The target is a CUB domain-containing protein from Perissodactyla.

Target sequence: MRLSSTFTWALLFSTGYSGCGGLLTDLSGRISNYIGPKTVCVWTIQMTPGLDVAMAIPGLNLTCHKEYVEIQDGPPGSASYGKICEGLGLTFRSSSNILTVKYTRKPDHPASSFDVYYYGEPEGSRGQGYC

Starting binder, a nanobody numbered sequentially along its chain: EVQLLESGGGEVQPGGSLRLSCAASGSISSAYLMSWYRQAPGKQREWVSTITRHGILIYAESVKGRFTISRDNAKNTLYLQMSSLRAEDTAVYYCARPDKLGRLTFGMLDYWGQGTLVTVKP

Co-folded model of the target and the binder:
Amino acid sequence: MRLSSTFTWALLFSTGYSGCGGLLTDLSGRISNYIGPKTVCVWTIQMTPGLDVAMAIPGLNLTCHKEYVEIQDGPPGSASYGKICEGLGLTFRSSSNILTVKYTRKPDHPASSFDVYYYGEPEGSRGQGYC
Amino acid sequence: EVQLLESGGGEVQPGGSLRLSCAASGSISSAYLMSWYRQAPGKQREWVSTITRHGILIYAESVKGRFTISRDNAKNTLYLQMSSLRAEDTAVYYCARPDKLGRLTFGMLDYWGQGTLVTVKP
Repeated sequence: MRLSSTFTWALLFSTGYSGCGGLLTDLSGRISNYIGPKTVCVWTIQMTPGLDVAMAIPGLNLTCHKEYVEIQDGPPGSASYGKICEGLGLTFRSSSNILTVKYTRKPDHPASSFDVYYYGEPEGSRGQGYC
Repeated sequence: EVQLLESGGGEVQPGGSLRLSCAASGSISSAYLMSWYRQAPGKQREWVSTITRHGILIYAESVKGRFTISRDNAKNTLYLQMSSLRAEDTAVYYCARPDKLGRLTFGMLDYWGQGTLVTVKP
């Protein structure tokens, strides 16, 4: 197997995580929303110090008022952008090495499918702390 | 202000190849990421691929291994090389980017092109 010596950051997201929450420590990955009886799932993405967490939700089309996603800048319970139920090309970058994704739905509403892609980026490669 | 203009669409037989281009009116090296989306008739716009400022390449499962995203910062152009095309790839293809340097936007991508049509004959 040959790896190119000219470096392009080509990361392949080979595995999706589909459990209801948990701690995710890979350098990059994909979360597929949990389809099952639990109504609240909390995924915490933790990178090694020196990396920020970047993430993308390419498309989100939830049933507003029945289900939502929160992106929390840090460990579970950290400040968030509020409840999100729809959007294209949603992106976020944490101010630290930790980012939390929380999905909540009403018990009588089936879970919707969506994917979250995440990857580490070196800290200081963007303006931090000025949000 | 950023303007994005897609080109390179057309008709192709199954298994064929096309390369789409997205010319930008401003520097793309400053964009935190750039993306391709597509919309088939009667369907929601769906994500295809993203390239980040640091060269991370991300693909939807439906196109992984068949499509390659790249960019040429000197020409301010984003590319999508499509191969092994299938009928389900028929769609209008859009390029898009967020507004500002290093700032992640919350919500939708801010700048979109007008689209270029790709038709893969059944």

Every structure, gain, loss and tie described here is a computational estimate, not a measurement.

The first step swaps the binder's arginine 53 to glutamine in CDR2 and glycine 107 to serine in CDR3. Arg53 sits near the like charge of target Arg93, while Gly107 grazes target Leu88, Gly89 and Leu90. With these swaps, the binder is predicted to bind just as tightly. Both new residues make only faint contact, so removing the repulsion may not be enough. The starting design remains the parent, the best design so far, on which the next step builds.

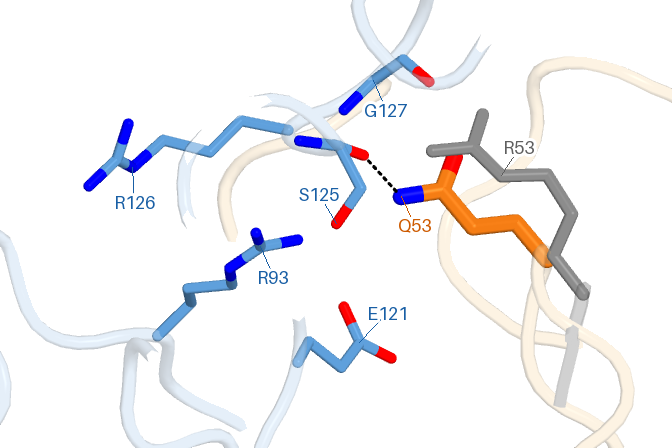
Arginine 53 to glutamine, with the old side chain gray, the new one orange, and target Arg93, Glu121, Ser125, Arg126 and Gly127 blue. Throughout, dashed lines are the polar contacts of just the one model drawn; the text follows the consensus of the predictions, so the two can differ.

Step two swaps leucine 33 to histidine in CDR1, where the leucine rests against target Thr91. Compared with the parent, the variant shows a loss of predicted affinity. It cannot be placed reliably on the target, so its contacts are unknown, though the site may prefer a nonpolar side chain. Leu33 stays.

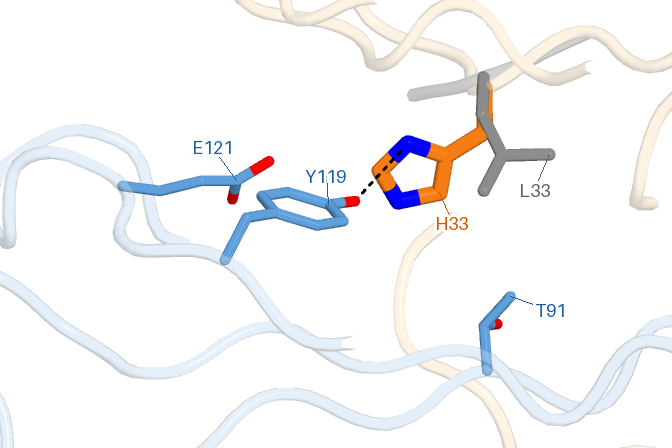
Leucine 33 to histidine, with target Thr91, Tyr119 and Glu121.

Step three swaps threonine 52 to leucine in CDR2 and leucine 104 to glycine in CDR3. Thr52 lies against target Tyr119, and Leu104 against target Arg93. Predicted affinity improves greatly, and this variant becomes the parent.

Leu52 still meets target Tyr119, while the Gly104 backbone hydrogen-bonds to target Tyr81 and the backbone of target Arg93. Binder Arg53 gains a salt bridge to target Glu121, and binder Leu101 settles against target Thr91 and Phe92, although binder Leu109 loses its backbone bond to target Leu88. Glycine probably lets the loop approach the target strand, and leucine may suit the aromatic ring better, but the credit cannot be divided.

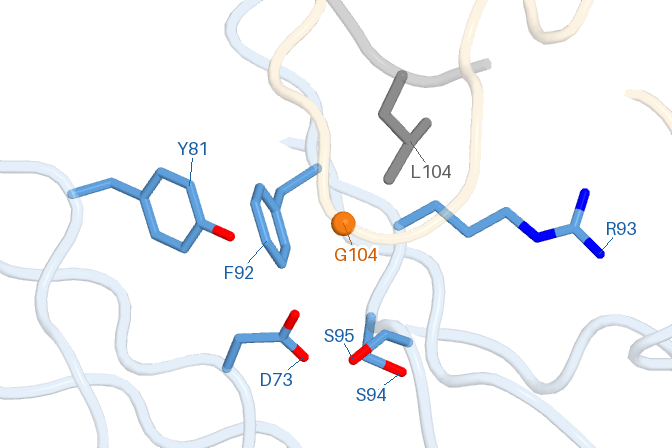
Leucine 104 to glycine, with the old binder overlaid on the new pose, near target Tyr81, Phe92 and Arg93.

Step four swaps proline 98 to leucine and phenylalanine 106 to proline, both in CDR3. Pro98 has no consistent partner, while Phe106 leans on target Ile84 and Phe92. The modelled interaction gains strength over the parent, and both swaps carry forward.

Leu98 reaches target Thr91, and Pro106 keeps the contact with target Phe92. Hydrogen bonds appear from binder Tyr32 to target Tyr119 and between the backbones of binder Leu101 and target Gly127, while binder Met108 meets target Leu90. Leucine may fill unused space, proline may steady the loop, or both.

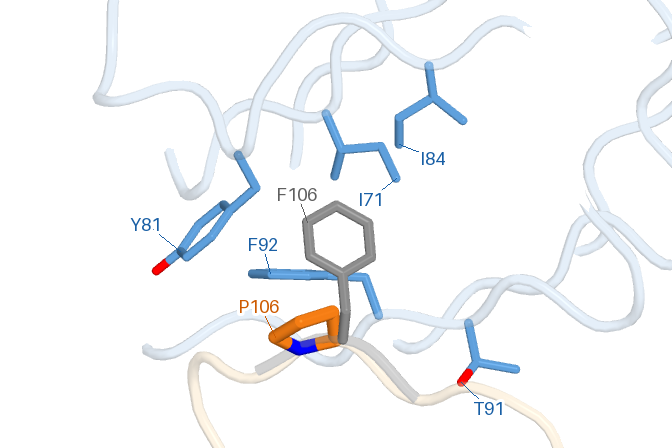
Phenylalanine 106 to proline, with target Tyr81, Ile84 and Phe92.

Step five swaps glycine 104 to leucine and threonine 105 to serine. Both CDR3 residues bond backbone to backbone with target Arg93, and Gly104 also bonds to target Tyr81. In silico, affinity declines relative to the parent, which is kept. The binder shifts, both new residues merely brush the target, and binder Leu101 loses its hold on target Phe92 and Gly127. Bulk at 104 plausibly disrupts the close backbone pairing, though serine may contribute.

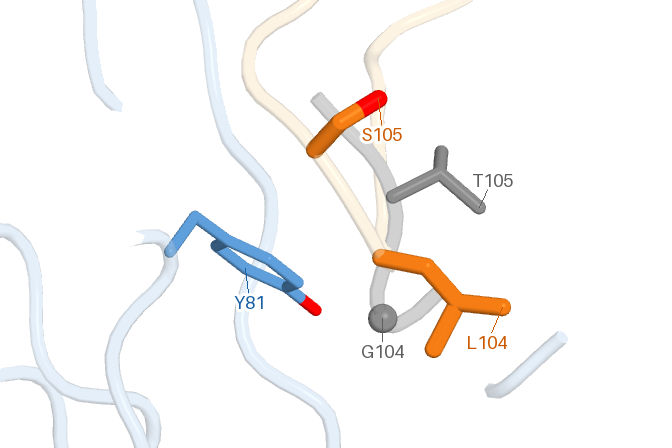
Glycine 104 to leucine and threonine 105 to serine, with the old binder overlaid on the new pose, beside target Tyr81.

Step six swaps isoleucine 58 to asparagine in CDR2 and glycine 104 to proline. Ile58 rests on target Tyr117, and Gly104 bonds to target Tyr81 and Arg93. The target is expected to associate far less readily with this variant, so the parent stands. No dependable structure emerges. On chemical grounds, proline restricts the backbone and lacks an amide hydrogen to donate, while asparagine gives up hydrophobic surface. Either could hurt.

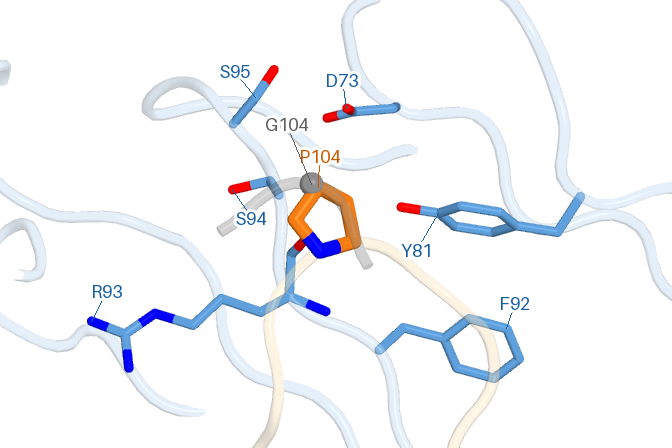
Glycine 104 to proline, with target Tyr81, Phe92 and Arg93.

Step seven swaps alanine 31 to valine in CDR1 and histidine 54 to leucine in CDR2. Ala31 skims the target's tail from Gly129's neighbor Gln128 through Tyr130, and His54 hydrogen-bonds to target Glu121. With this pair, the modelled binder holds about as tightly, and the parent is unchanged. Val31 hardly engages, while Leu54 lies against target Tyr130, perhaps trading a hydrogen bond for packing of similar worth.

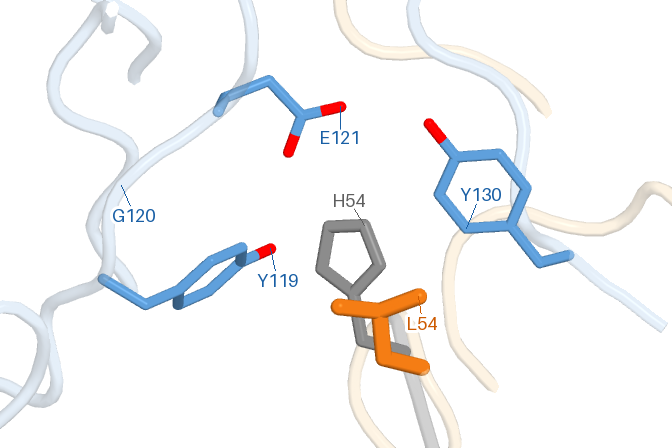
Histidine 54 to leucine, with target Tyr119, Glu121 and Tyr130.

Step eight swaps arginine 53 to tyrosine. The arginine forms a salt bridge with target Glu121 and touches target Gln128, but remains near the positive target Arg93. Compared with the parent, the binder carrying tyrosine shows a gain in predicted affinity and becomes the new parent.

Tyr53 hydrogen-bonds to target Glu121 and Ser125 and nestles against target Glu121, Gln128 and Gly129. In CDR1, Ser29 and Ser30 gain bonds to the backbone of target Tyr130, and Ser30 meets target Cys131. Framework Gln44 loses its bond to target Asn61. Since uncharged glutamine brought no gain in the earlier pair, the benefit probably comes from tyrosine's ring and hydroxyl more than from losing the charge.

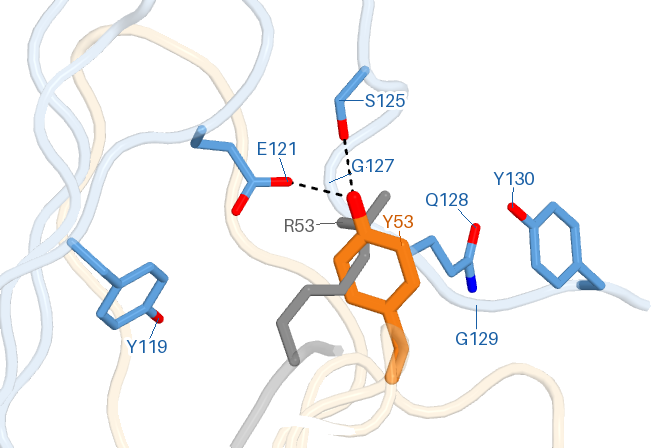
Arginine 53 to tyrosine, with target Glu121, Ser125, Gln128 and Gly129.

Step nine swaps aspartate 99 to arginine and glycine 102 to aspartate in CDR3. Asp99 lightly touches target Gly127 and Gln128, and Gly102 grazes target Arg93. Computed affinity worsens, and neither swap is kept. The new residues remain peripheral, with no salt bridge between Asp102 and target Arg93. Binder Ser29 and Ser30 lose their bonds to target Tyr130, suggesting an indirect cost at the tail.

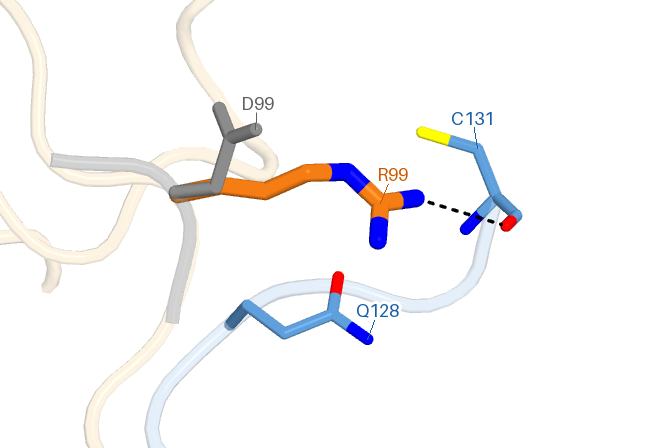
Aspartate 99 to arginine, with target Gln128 and Cys131.

Step ten swaps isoleucine 56 to phenylalanine in CDR2 and proline 106 to phenylalanine in CDR3. Ile56 contacts target Trp9, and Pro106 sits against target Tyr81 and Phe92. The predicted interaction loses strength against the parent, which stays. Phe56 adds target Tyr119 to its contacts and Phe106 adds target Ile71 and Ile84, yet CDR1 loses contacts with target Tyr130 and Cys131. The larger rings may gain local packing at the expense of fit elsewhere.

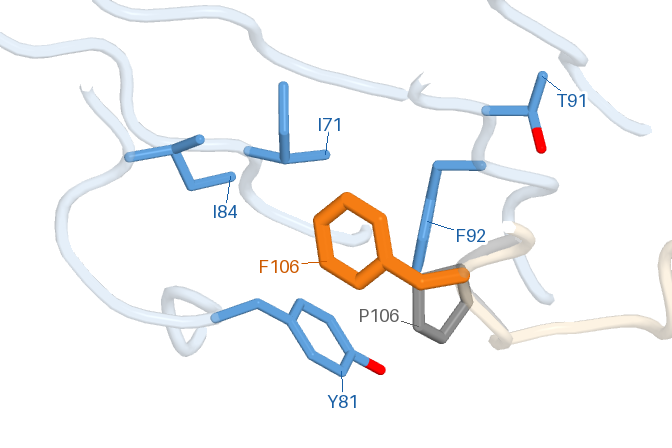
Proline 106 to phenylalanine, with target Ile71, Tyr81, Ile84 and Phe92.

Step eleven swaps histidine 54 to arginine in CDR2 and leucine 109 to tyrosine in CDR3. His54 touches target Tyr119 and bonds to target Glu121, while Leu109 covers target Gly89. In silico, affinity falls below the parent's, and both swaps are dropped. Tyr109 reaches target Leu88 as well, but Arg54 only skims target Pro122 and Tyr130, and binder Tyr53 loses both hydrogen bonds. Disturbing that CDR2 network is a likely cost.

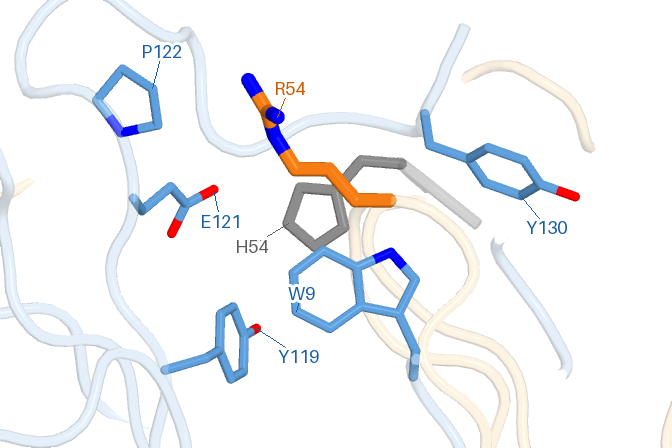
Histidine 54 to arginine, with target Tyr119, Glu121, Pro122 and Tyr130.

Step twelve swaps proline 106 to alanine, at the contact with target Tyr81 and Phe92. The variant is predicted to associate about as readily as the parent, so proline stays. Alanine touches the same two aromatic residues, which suggests that a compact side chain suffices and proline's rigidity is not essential.

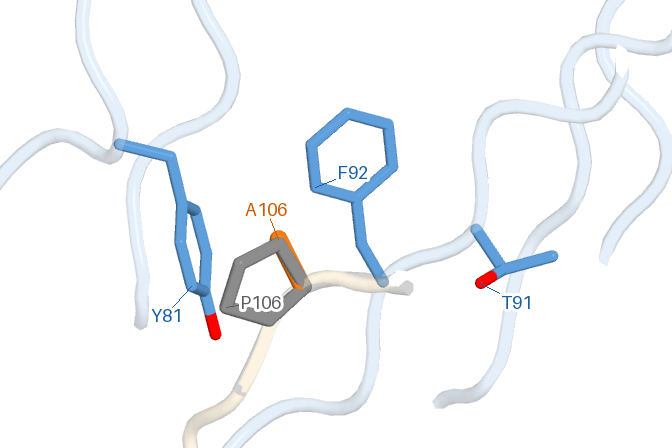
Proline 106 to alanine, with target Tyr81, Thr91 and Phe92.

Step thirteen swaps tyrosine 53 to proline and leucine 109 to phenylalanine. Tyr53 bonds to target Glu121 and Ser125, and Leu109 rests on target Gly89. With these swaps, the binder is expected to bind less tightly, and the parent is retained. Phe109 keeps the same partner, whereas Pro53 meets target Tyr119 and cannot replace tyrosine's hydrogen bonds. CDR1 also loses bonds to target Gly129 and Tyr130. A looser tail could explain the result, though neither swap is tested alone.

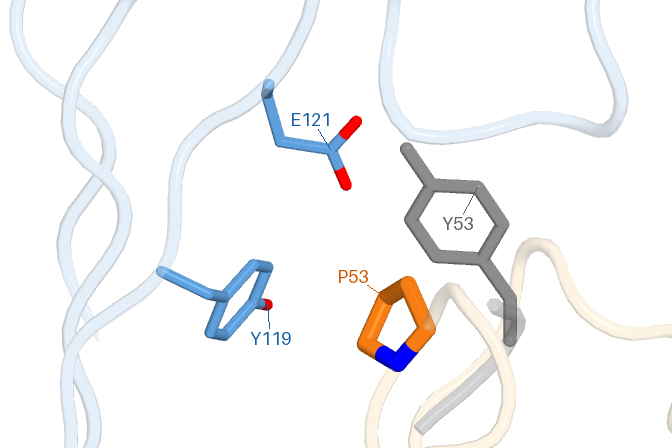
Tyrosine 53 to proline, with the old binder overlaid on the new pose, near target Tyr119 and Glu121.

Step fourteen swaps leucine 33 to aspartate. In this parent, Leu33 makes only glancing contact with target Thr91. The variant shows a large loss of predicted affinity and is set aside. Asp33 forms a salt bridge with target Arg126, but binder Ser29 and Ser30 lose bonds to target Tyr130 and Gly129. As histidine also fared worse here, the position probably needs hydrophobic character, and a salt bridge may not repay the cost of stripping water from a charge.

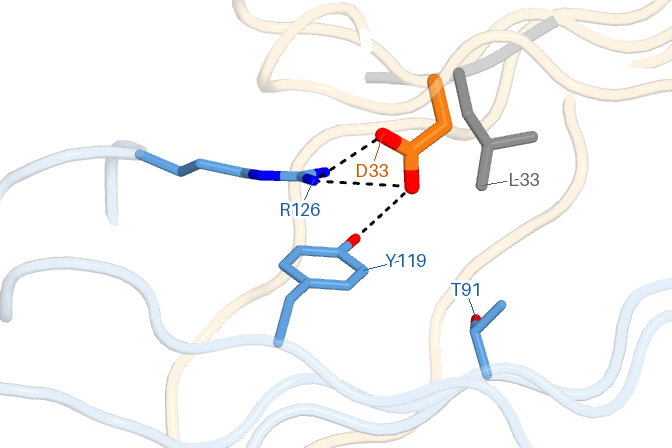
Leucine 33 to aspartate, with target Thr91, Tyr119 and Arg126.

Step fifteen swaps threonine 105 to serine and glycine 107 to histidine in CDR3. Their backbones pair with target Arg93 and Thr91, respectively. Predicted affinity worsens, and the parent stands. Ser105 loses its backbone bond, His107 keeps only the backbone-to-backbone link to target Thr91, and CDR1 loses bonds to target Tyr130. Serine at 107 seemed tolerated in the starting design, so histidine's greater bulk or the loss of threonine may be weakening the strand pairing.

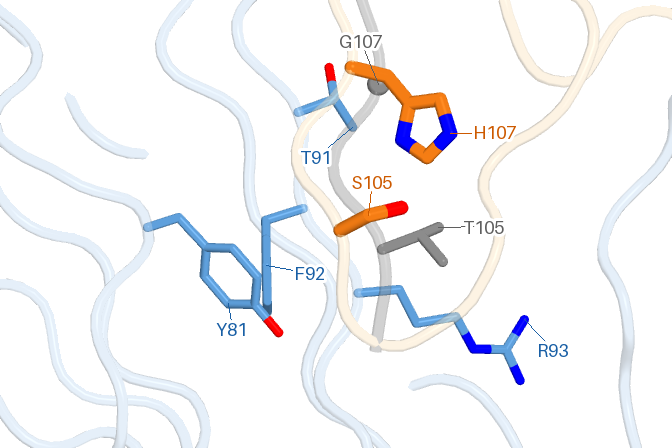
Glycine 107 to histidine and threonine 105 to serine, with target Tyr81, Thr91, Phe92 and Arg93.

The best design overall is the parent from step eight, predicted to bind far better than the start. It carries threonine 52 to leucine, arginine 53 to tyrosine, proline 98 to leucine, leucine 104 to glycine and phenylalanine 106 to proline.

Final sequence: EVQLLESGGGEVQPGGSLRLSCAASGSISSAYLMSWYRQAPGKQREWVSTILYHGILIYAESVKGRFTISRDNAKNTLYLQMSSLRAEDTAVYYCARLDKLGRGTPGMLDYWGQGTLVTVKP

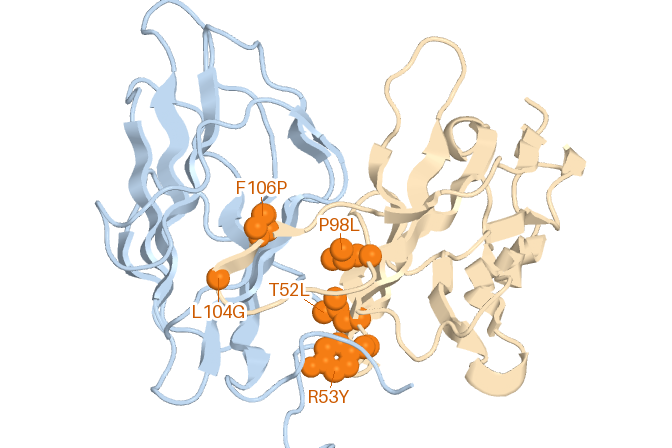
The whole final complex, with the target pale blue, the binder pale orange and side chains that differ from the start as orange spheres.

The predictions favor a binder whose CDR3 backbone pairs with the target strand from Thr91 to Arg93. That pairing uses binder Gly104, Thr105 and Gly107, supported by leucines at 98 and 101 and a compact proline or alanine at 106. Hydrophobic binder residues Trp47, Leu52 and Ile58 cover target Tyr117 and Tyr119. At binder position 53, tyrosine is favored, offering packing and hydrogen bonds to target Glu121 and Ser125, while binder Ser29 and Ser30 hold the backbone of the target's tail.

The predictions argue against polar or charged replacements for binder Leu33. Less certainly, because the swaps came in pairs, they disfavor bulk or proline at binder position 104, large rings at 106 and 107, serine at 105, proline at 53 and arginine at 54. An added contact or salt bridge tends not to pay when the backbone bonds to the target's strand or tail are lost along the way.